Side-chain replacements in a nanobody against an excisionase-family protein

The target is an excisionase-family DNA binding domain protein from Caldicellulosiruptor acetigenus: MEIINLQKQREKIKRATYNIEEIAKLLGVSYKLASKLVHSKGFPKIQIGRRILVPKDLFWDWLKTNPEIKI

The starting nanobody, numbered sequentially rather than by an antibody scheme: QVQLVESGGGLVQAGGSLRLSCAASGRTDSINAMGWFRQAPGKERDIVAAIIRLIDSTYYADSVKGRFTISRDNAKNTVYLQMNSLKPEDTAVYYCNAIHTDKPEGRVRLSWGQGTQVTVSS

The predicted pose of the binder on its target:
Amino acid sequence: MEIINLQKQREKIKRATYNIEEIAKLLGVSYKLASKLVHSKGFPKIQIGRRILVPKDLFWDWLKTNPEIKI
Amino acid sequence: QVQLVESGGGLVQAGGSLRLSCAASGRTDSINAMGWFRQAPGKERDIVAAIIRLIDSTYYADSVKGRFTISRDNAKNTVYLQMNSLKPEDTAVYYCNAIHTDKPEGRVRLSWGQGTQVTVSS
Repeated sequence: MEIINLQKQREKIKRATYNIEEIAKLLGVSYKLASKLVHSKGFPKIQIGRRILVPKDLFWDWLKTNPEIKI
Repeated sequence: QVQLVESGGGLVQAGGSLRLSCAASGRTDSINAMGWFRQAPGKERDIVAAIIRLIDSTYYADSVKGRFTISRDNAKNTVYLQMNSLKPEDTAVYYCNAIHTDKPEGRVRLSWGQGTQVTVSS
């Protein structure tokens, strides 16, 4: 039961978030530039263990208010 | 620069279907993702669906999952939003958007279309 619940939680997070590599591909920039953006103040992110993840819904909300991004 | 032109909006009965089109022109090779937002009267513009070129994935807002499908015709630089099982709460102006980048490092921009009205009557 508890192990299965942890697996379900991980799968929910995976479906609900982008990682930095996905952000890089989505924005058409290098991993280095995407990482700089994701770590910047005001960018929507959560930390789960050692991983930094970007909630998909918050990313799209952030993007609509940032129509030009200089990295 | 990227220009976007939407079409396919209109008036439809609840339960009906519409297909929106968004044709991109200009520097279309710089487009990384395209999508649809919608804005209902008195509300903010919210994400509906997106299709991302390099990660072979789509995104859908929870309110449209299972009813709406985004697709892309690369030869025509056009994305489509197939809207099935329409509800009155889907009534909004639908805006196409594109995320595009001029260089590997630098300016990431959003471009928006003019919008197309979708009205779903009960």

All structures and binding changes described here were computed, not measured.

The first candidate combined I52V in CDR2 with R107Q in CDR3. I52 lay against the target's L26, while R107 formed a salt bridge with the target's E68 but sat near the like charge of K70. Predicted binding was essentially unchanged, and the starting design remained the reference. V52 still reached L26, and Q107 only grazed the target's I69 and K70. Losing an attraction and a repulsion together may have evened out.

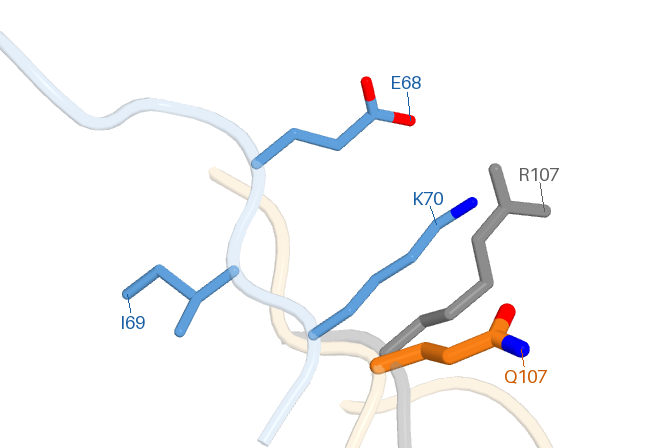
R107Q beside the target's E68, I69 and K70, with the old side chain gray, the new one orange and target residues blue. The close-ups each come from a single predicted structure, whose polar contacts are dashed; the text follows the consensus of the predictions, so the two can differ.

The next candidate paired I99V with R107V, both in CDR3. I99 rested on the target's W60 and L63, and R107 bridged to E68. Predicted binding was improved, making this the reference. V99 touched the target's L26 and W60, V107 lay against E68, and the binder's G106 gained a backbone hydrogen bond with the target's I71. Smaller side chains may have let the loop settle closer, though neither replacement can be credited alone.

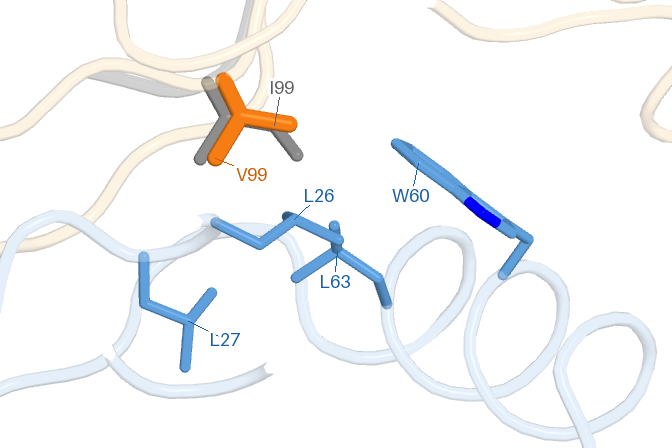
I99V with the target's L26, L27, W60 and L63.

A33T in CDR1 came with I55V in CDR2. A33 touched the target's L26, and I55 lay along E22 and K25. The pair left predicted binding about the same and was not kept. T33 added a hydrogen bond to the L26 backbone, while V55 reached only K25. A new hydrogen bond need not help, since its partners give up bonds to water.

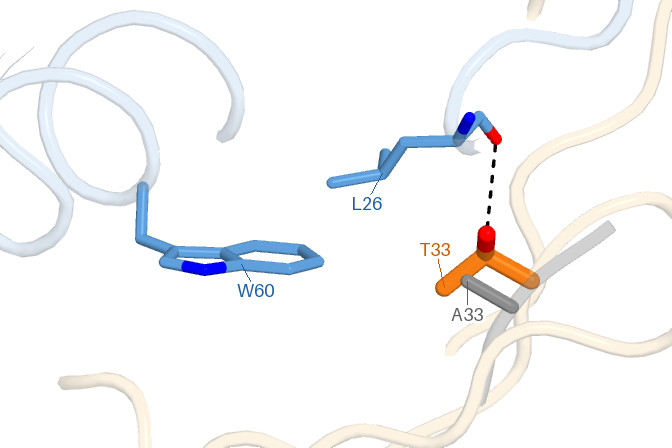
A33T with the target's L26 and W60.

N32T in CDR1 was tried with I52M. N32 hydrogen-bonded to the backbone of the target's L27, and I52 contacted Y18 and L26. No clear change in binding was predicted, so the reference stood. T32 bonded to the target's L26 backbone instead and touched L27 and G28, while M52 kept the isoleucine's partners. Each new residue seemed to do much the same job as the old.

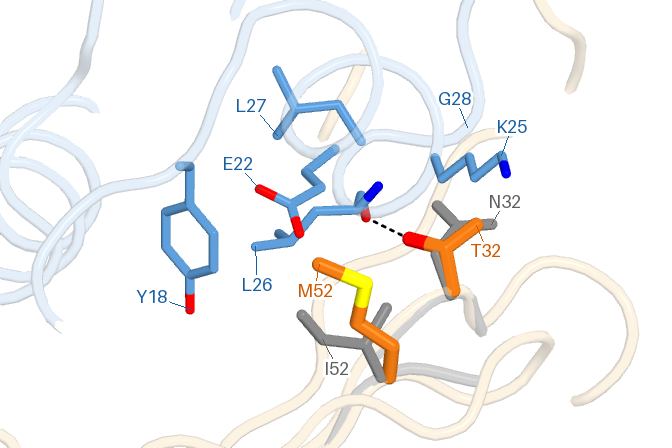
N32T and I52M with the target's Y18, E22, K25, L26, L27 and G28.

A33T returned alongside Y59F in CDR2. A33 sat against the target's L26, and Y59 against K56 and W60. Predicted binding held roughly steady, and neither was adopted. T33 again bonded to the L26 backbone, and F59 preserved the tyrosine's contacts, suggesting that the hydroxyl contributed little.

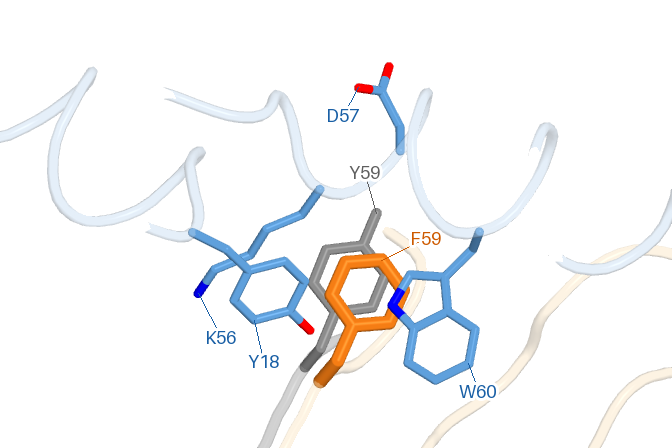
Y59F with the target's Y18, K56, D57 and W60.

R109A shortened a CDR3 arginine that lay against the target's E68 and formed a salt bridge with it. This was predicted to weaken binding and was discarded. A109 hardly reached the target's P67 or E68, and the binder's L110 lost its packing against P67. The arginine probably supplied both charge pairing and support for the adjoining loop.

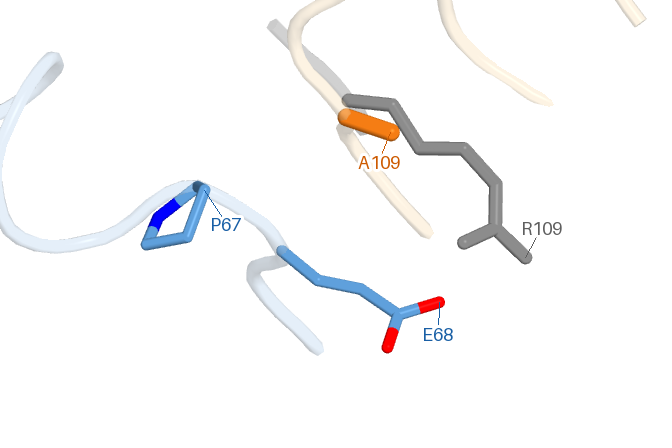
R109A with the target's P67 and E68.

L54Q in CDR2 was combined with V107Q. L54 only brushed the target's K25, and V107 rested on E68. The result was a predicted loss, so the reference stayed. Q54 remained at the margin of K25, while Q107 lay against the target's K70 instead of E68. The longer, polar side chain at 107 may have fitted less well, but this pair could not separate the two effects.

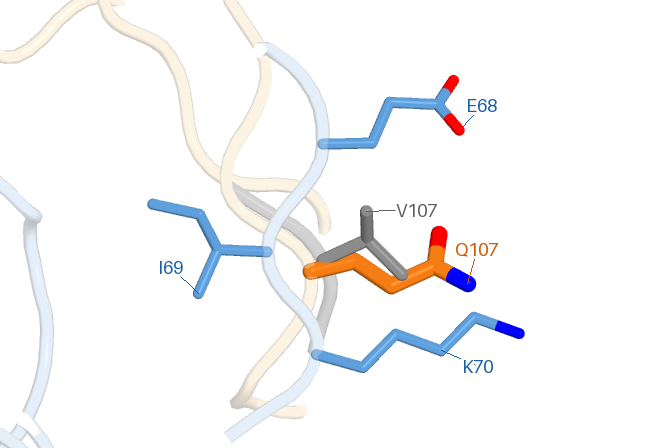
V107Q with the target's E68, I69 and K70.

I52V was then tested alone, trimming a side chain that touched the target's Y18 and L26. Predicted binding was effectively unchanged, and isoleucine was retained. V52 kept L26 but not Y18, so the Y18 contact appeared dispensable.

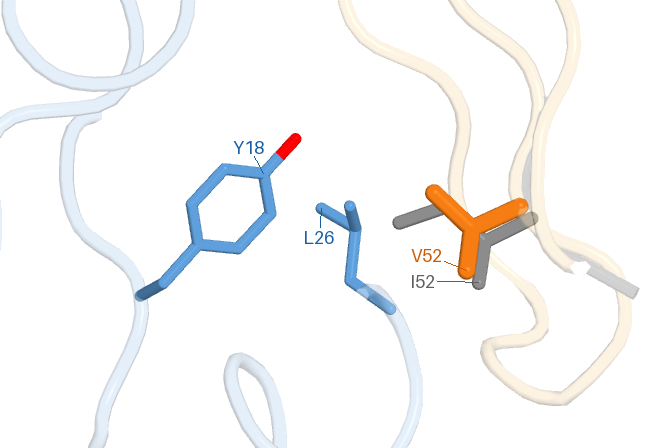
I52V with the target's Y18 and L26.

L110F enlarged a CDR3 residue that sat against the target's L63 and P67 and shared a backbone hydrogen bond with P67. The prediction showed no real shift in binding, and leucine stayed. F110 kept those interactions and also reached the target's W60 and K64. There seemed to be room for a ring, but touching more residues brought no evident benefit.

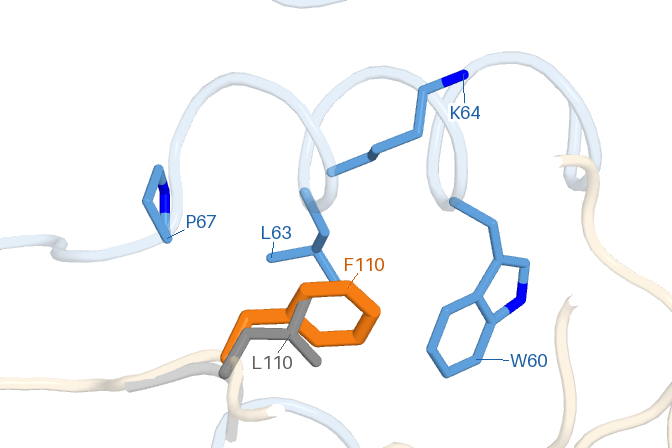
L110F with the target's W60, L63, K64 and P67.

N97Q lengthened a residue at the base of CDR3 that scarcely met the target's W60. The predicted effect was negative, and the replacement was dropped. Q97 only skimmed the target's W60 and L63, and the backbone bond from the binder's G106 to the target's I71 disappeared. A longer polar group beside this hydrophobic patch may have disturbed the loop, though the contacts gave no firm explanation.

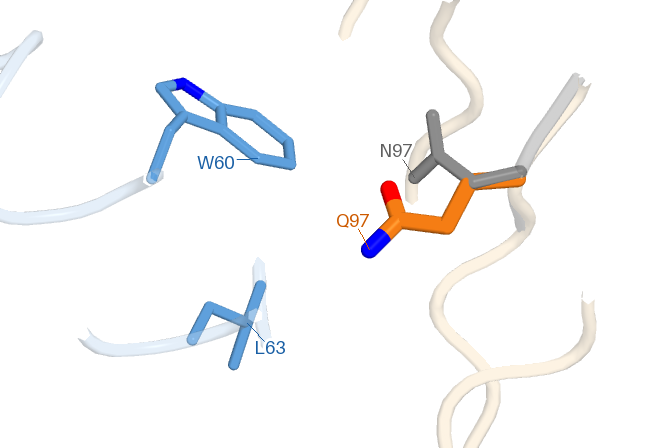
N97Q with the target's W60 and L63.

L54Q was tried again, now with V107A. L54 grazed the target's K25, and V107 contacted E68. Predicted binding stayed level, leaving the reference in place. Q54 lay against K25, and A107 still touched E68. Since L54Q was tolerated here, its earlier predicted loss with V107Q more likely arose at position 107, where a small side chain seemed sufficient.

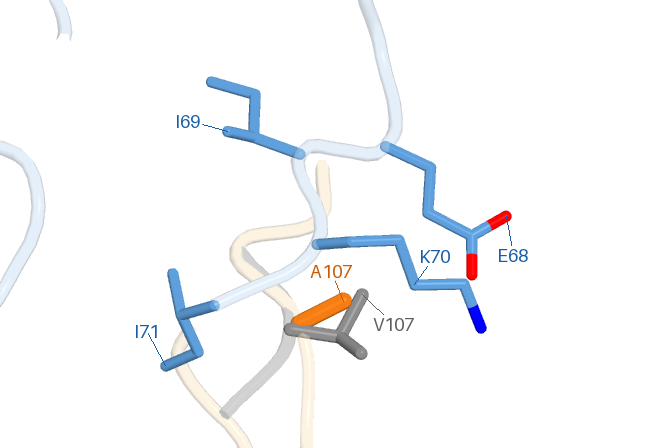
V107A with the target's E68, I69, K70 and I71.

Another candidate joined A33S to I52F. Both old residues touched the target's L26, and I52 also met Y18. Predicted binding was sharply reduced, and the pair was set aside. S33 made only glancing contact with the target's L26 and W60, F52 kept L26 alone, and the binder's V99 lost L26. With valine and methionine tolerated at 52, and threonine at 33, the rigid ring may have fitted poorly or serine may have offered too little nonpolar surface. Neither was tested alone.

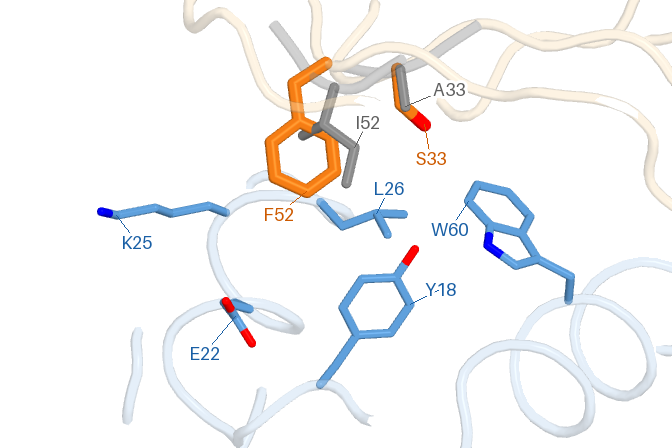
I52F and A33S with the target's Y18, E22, K25, L26 and W60.

L54I was paired with L110V. L54 lay at the edge of the target's K25, while L110 contacted L63 and P67. Neither a gain nor a loss was predicted, and the reference stood. I54 had no stable partner, and V110 gave up L63 but kept both its packing and its backbone bond with P67. A smaller hydrophobic residue apparently sufficed at 110.

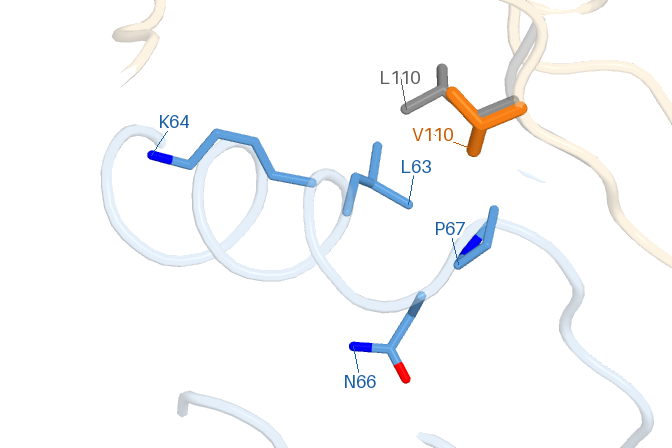
L110V with the target's L63, K64, N66 and P67.

L54E put an acid in place of the leucine that brushed the target's K25. It was predicted to strengthen binding and became part of the reference. E54 lay against K25, the binder's I52 also reached that lysine, and the binder's N32 gained contact with the target's L26. No salt bridge appeared, but glutamine and isoleucine had brought no predicted gain in their pairs, so negative charge near the lysine was a plausible cause.

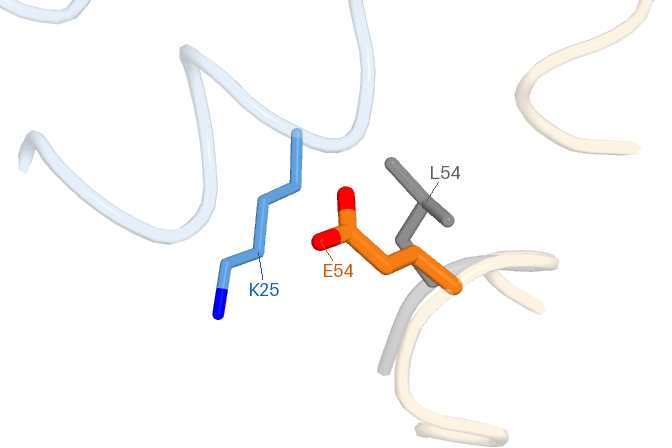
L54E with the target's K25.

I52V was next combined with L110S. I52 now touched the target's Y18, K25 and L26, and L110 still rested on L63 and P67. The pair was predicted to impair binding and was not retained. V52 held only L26. S110 kept the backbone bond with P67 but lost the packing, and the bond between the binder's G106 and the target's I71 was gone. Because I52V had been neutral on the previous reference, the small polar serine was the likelier cause.

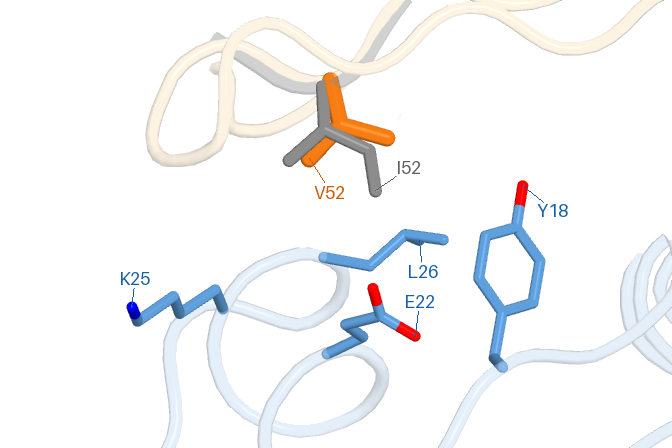
I52V with the target's Y18, E22, K25 and L26.

Y59H changed the ring that lay against the target's K56, D57 and W60. Predicted binding barely moved, and tyrosine was kept. H59 stayed on K56 and hydrogen-bonded to D57 but no longer touched W60, perhaps an even exchange of packing for a polar interaction.

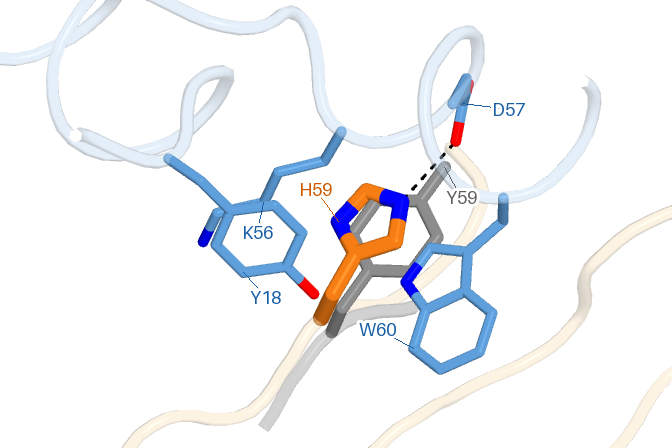
Y59H with the target's Y18, K56, D57 and W60.

I55E came together with L110H. I55 lay along the target's K25, and L110 against L63 and P67. A large predicted loss followed, and the reference was retained. Yet E55 formed a salt bridge with K25, and H110 kept the leucine's contacts while adding a hydrogen bond to the L63 backbone. Elsewhere the binder's N32, F37 and I52 lost the target's L26, W60 and Y18, respectively. Burying a polar ring at 110, or placing another acid beside the binder's E54 and near the target's E22, may have cost more than the new bonds returned.

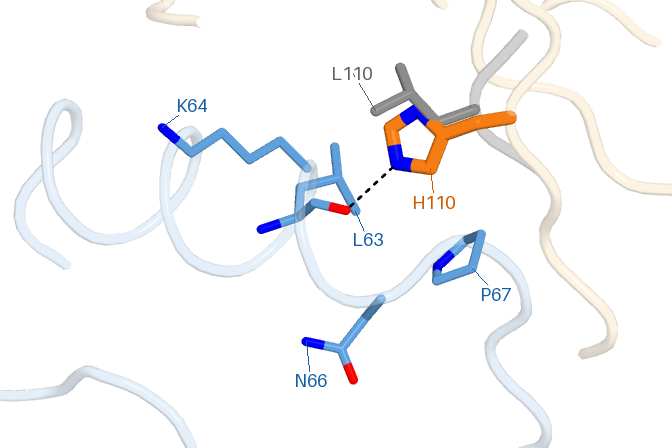
L110H with the target's L63, K64, N66 and P67.

R53L in CDR2 and P104A in CDR3 replaced residues with no lasting contact with the target. The predicted effect was positive, and this candidate became the reference. Neither new residue engaged the target, but the binder's I52 reached the target's E22, V107 reached K70, and V108 reached I71. An indirect change in loop shape was possible, although the contacts did not show how, or which replacement mattered.

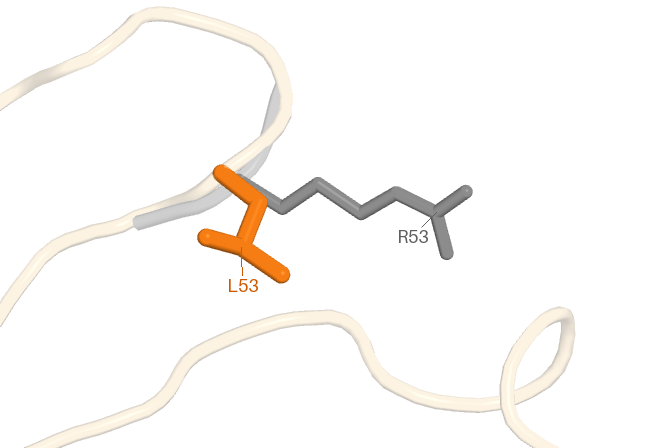
R53L, with no target residue close enough to be drawn.

I55M offered a longer, flexible side chain where isoleucine touched the target's K25. Predicted binding was about unchanged, and the reference stood. M55 contacted the target's E22 as well as K25, and the binder's E54 formed a salt bridge with K25. These probably exposed interactions seemed to add little.

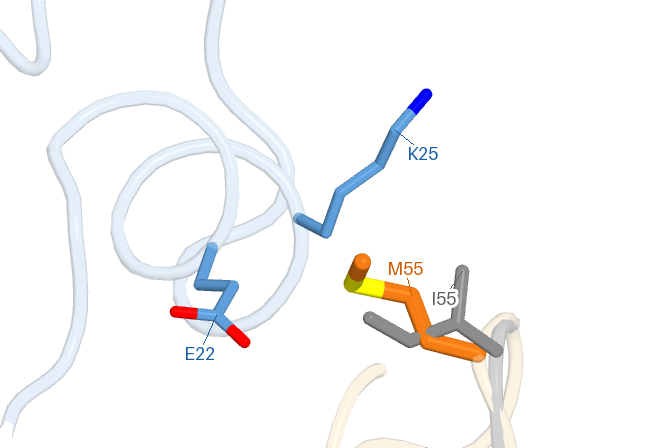
I55M with the target's E22 and K25.

The best design overall carried R53L, L54E, I99V, P104A and R107V. Its predicted binding was greatly improved over the start, and its interface was modelled with confidence.

Its sequence: QVQLVESGGGLVQAGGSLRLSCAASGRTDSINAMGWFRQAPGKERDIVAAIILEIDSTYYADSVKGRFTISRDNAKNTVYLQMNSLKPEDTAVYYCNAVHTDKAEGVVRLSWGQGTQVTVSS

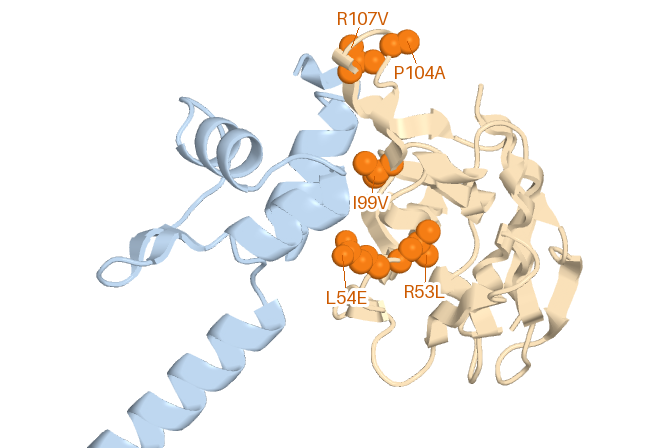
The whole final complex, with the target pale blue, the binder pale orange and side chains that differ from the start shown as orange spheres.

Against this target, the predictions favored nonpolar cover for the helical residues L26, L27, W60 and L63, supplied by the binder's A33, F37, I47, A50, I52, V99 and L110. Position 52 accepted aliphatic side chains, 110 accepted hydrophobic ones from valine to phenylalanine, and 59 accepted each ring tried. The binder's G106, V108 and L110 made backbone hydrogen bonds with the target's I71, I69 and P67, while its N32 and T101 bonded to the target's L27 backbone.

Around that core, the predictions favored arginine at binder position 109 for the target's E68, a small nonpolar residue at 107, and glutamate at 54 near the target's K25. Leucine at 53 and alanine at 104 were favored as a pair, away from the contact surface. The binder's E44 paired with the target's K64 but was never varied.

The predictions argued against removing the binder's R109 or lengthening its N97. With less certainty, because they came in pairs, they also disfavored serine or histidine at 110, glutamine in place of V107, glutamate at 55, and phenylalanine at 52 with serine at 33. Extra hydrogen bonds or salt bridges did not by themselves ensure a predicted gain.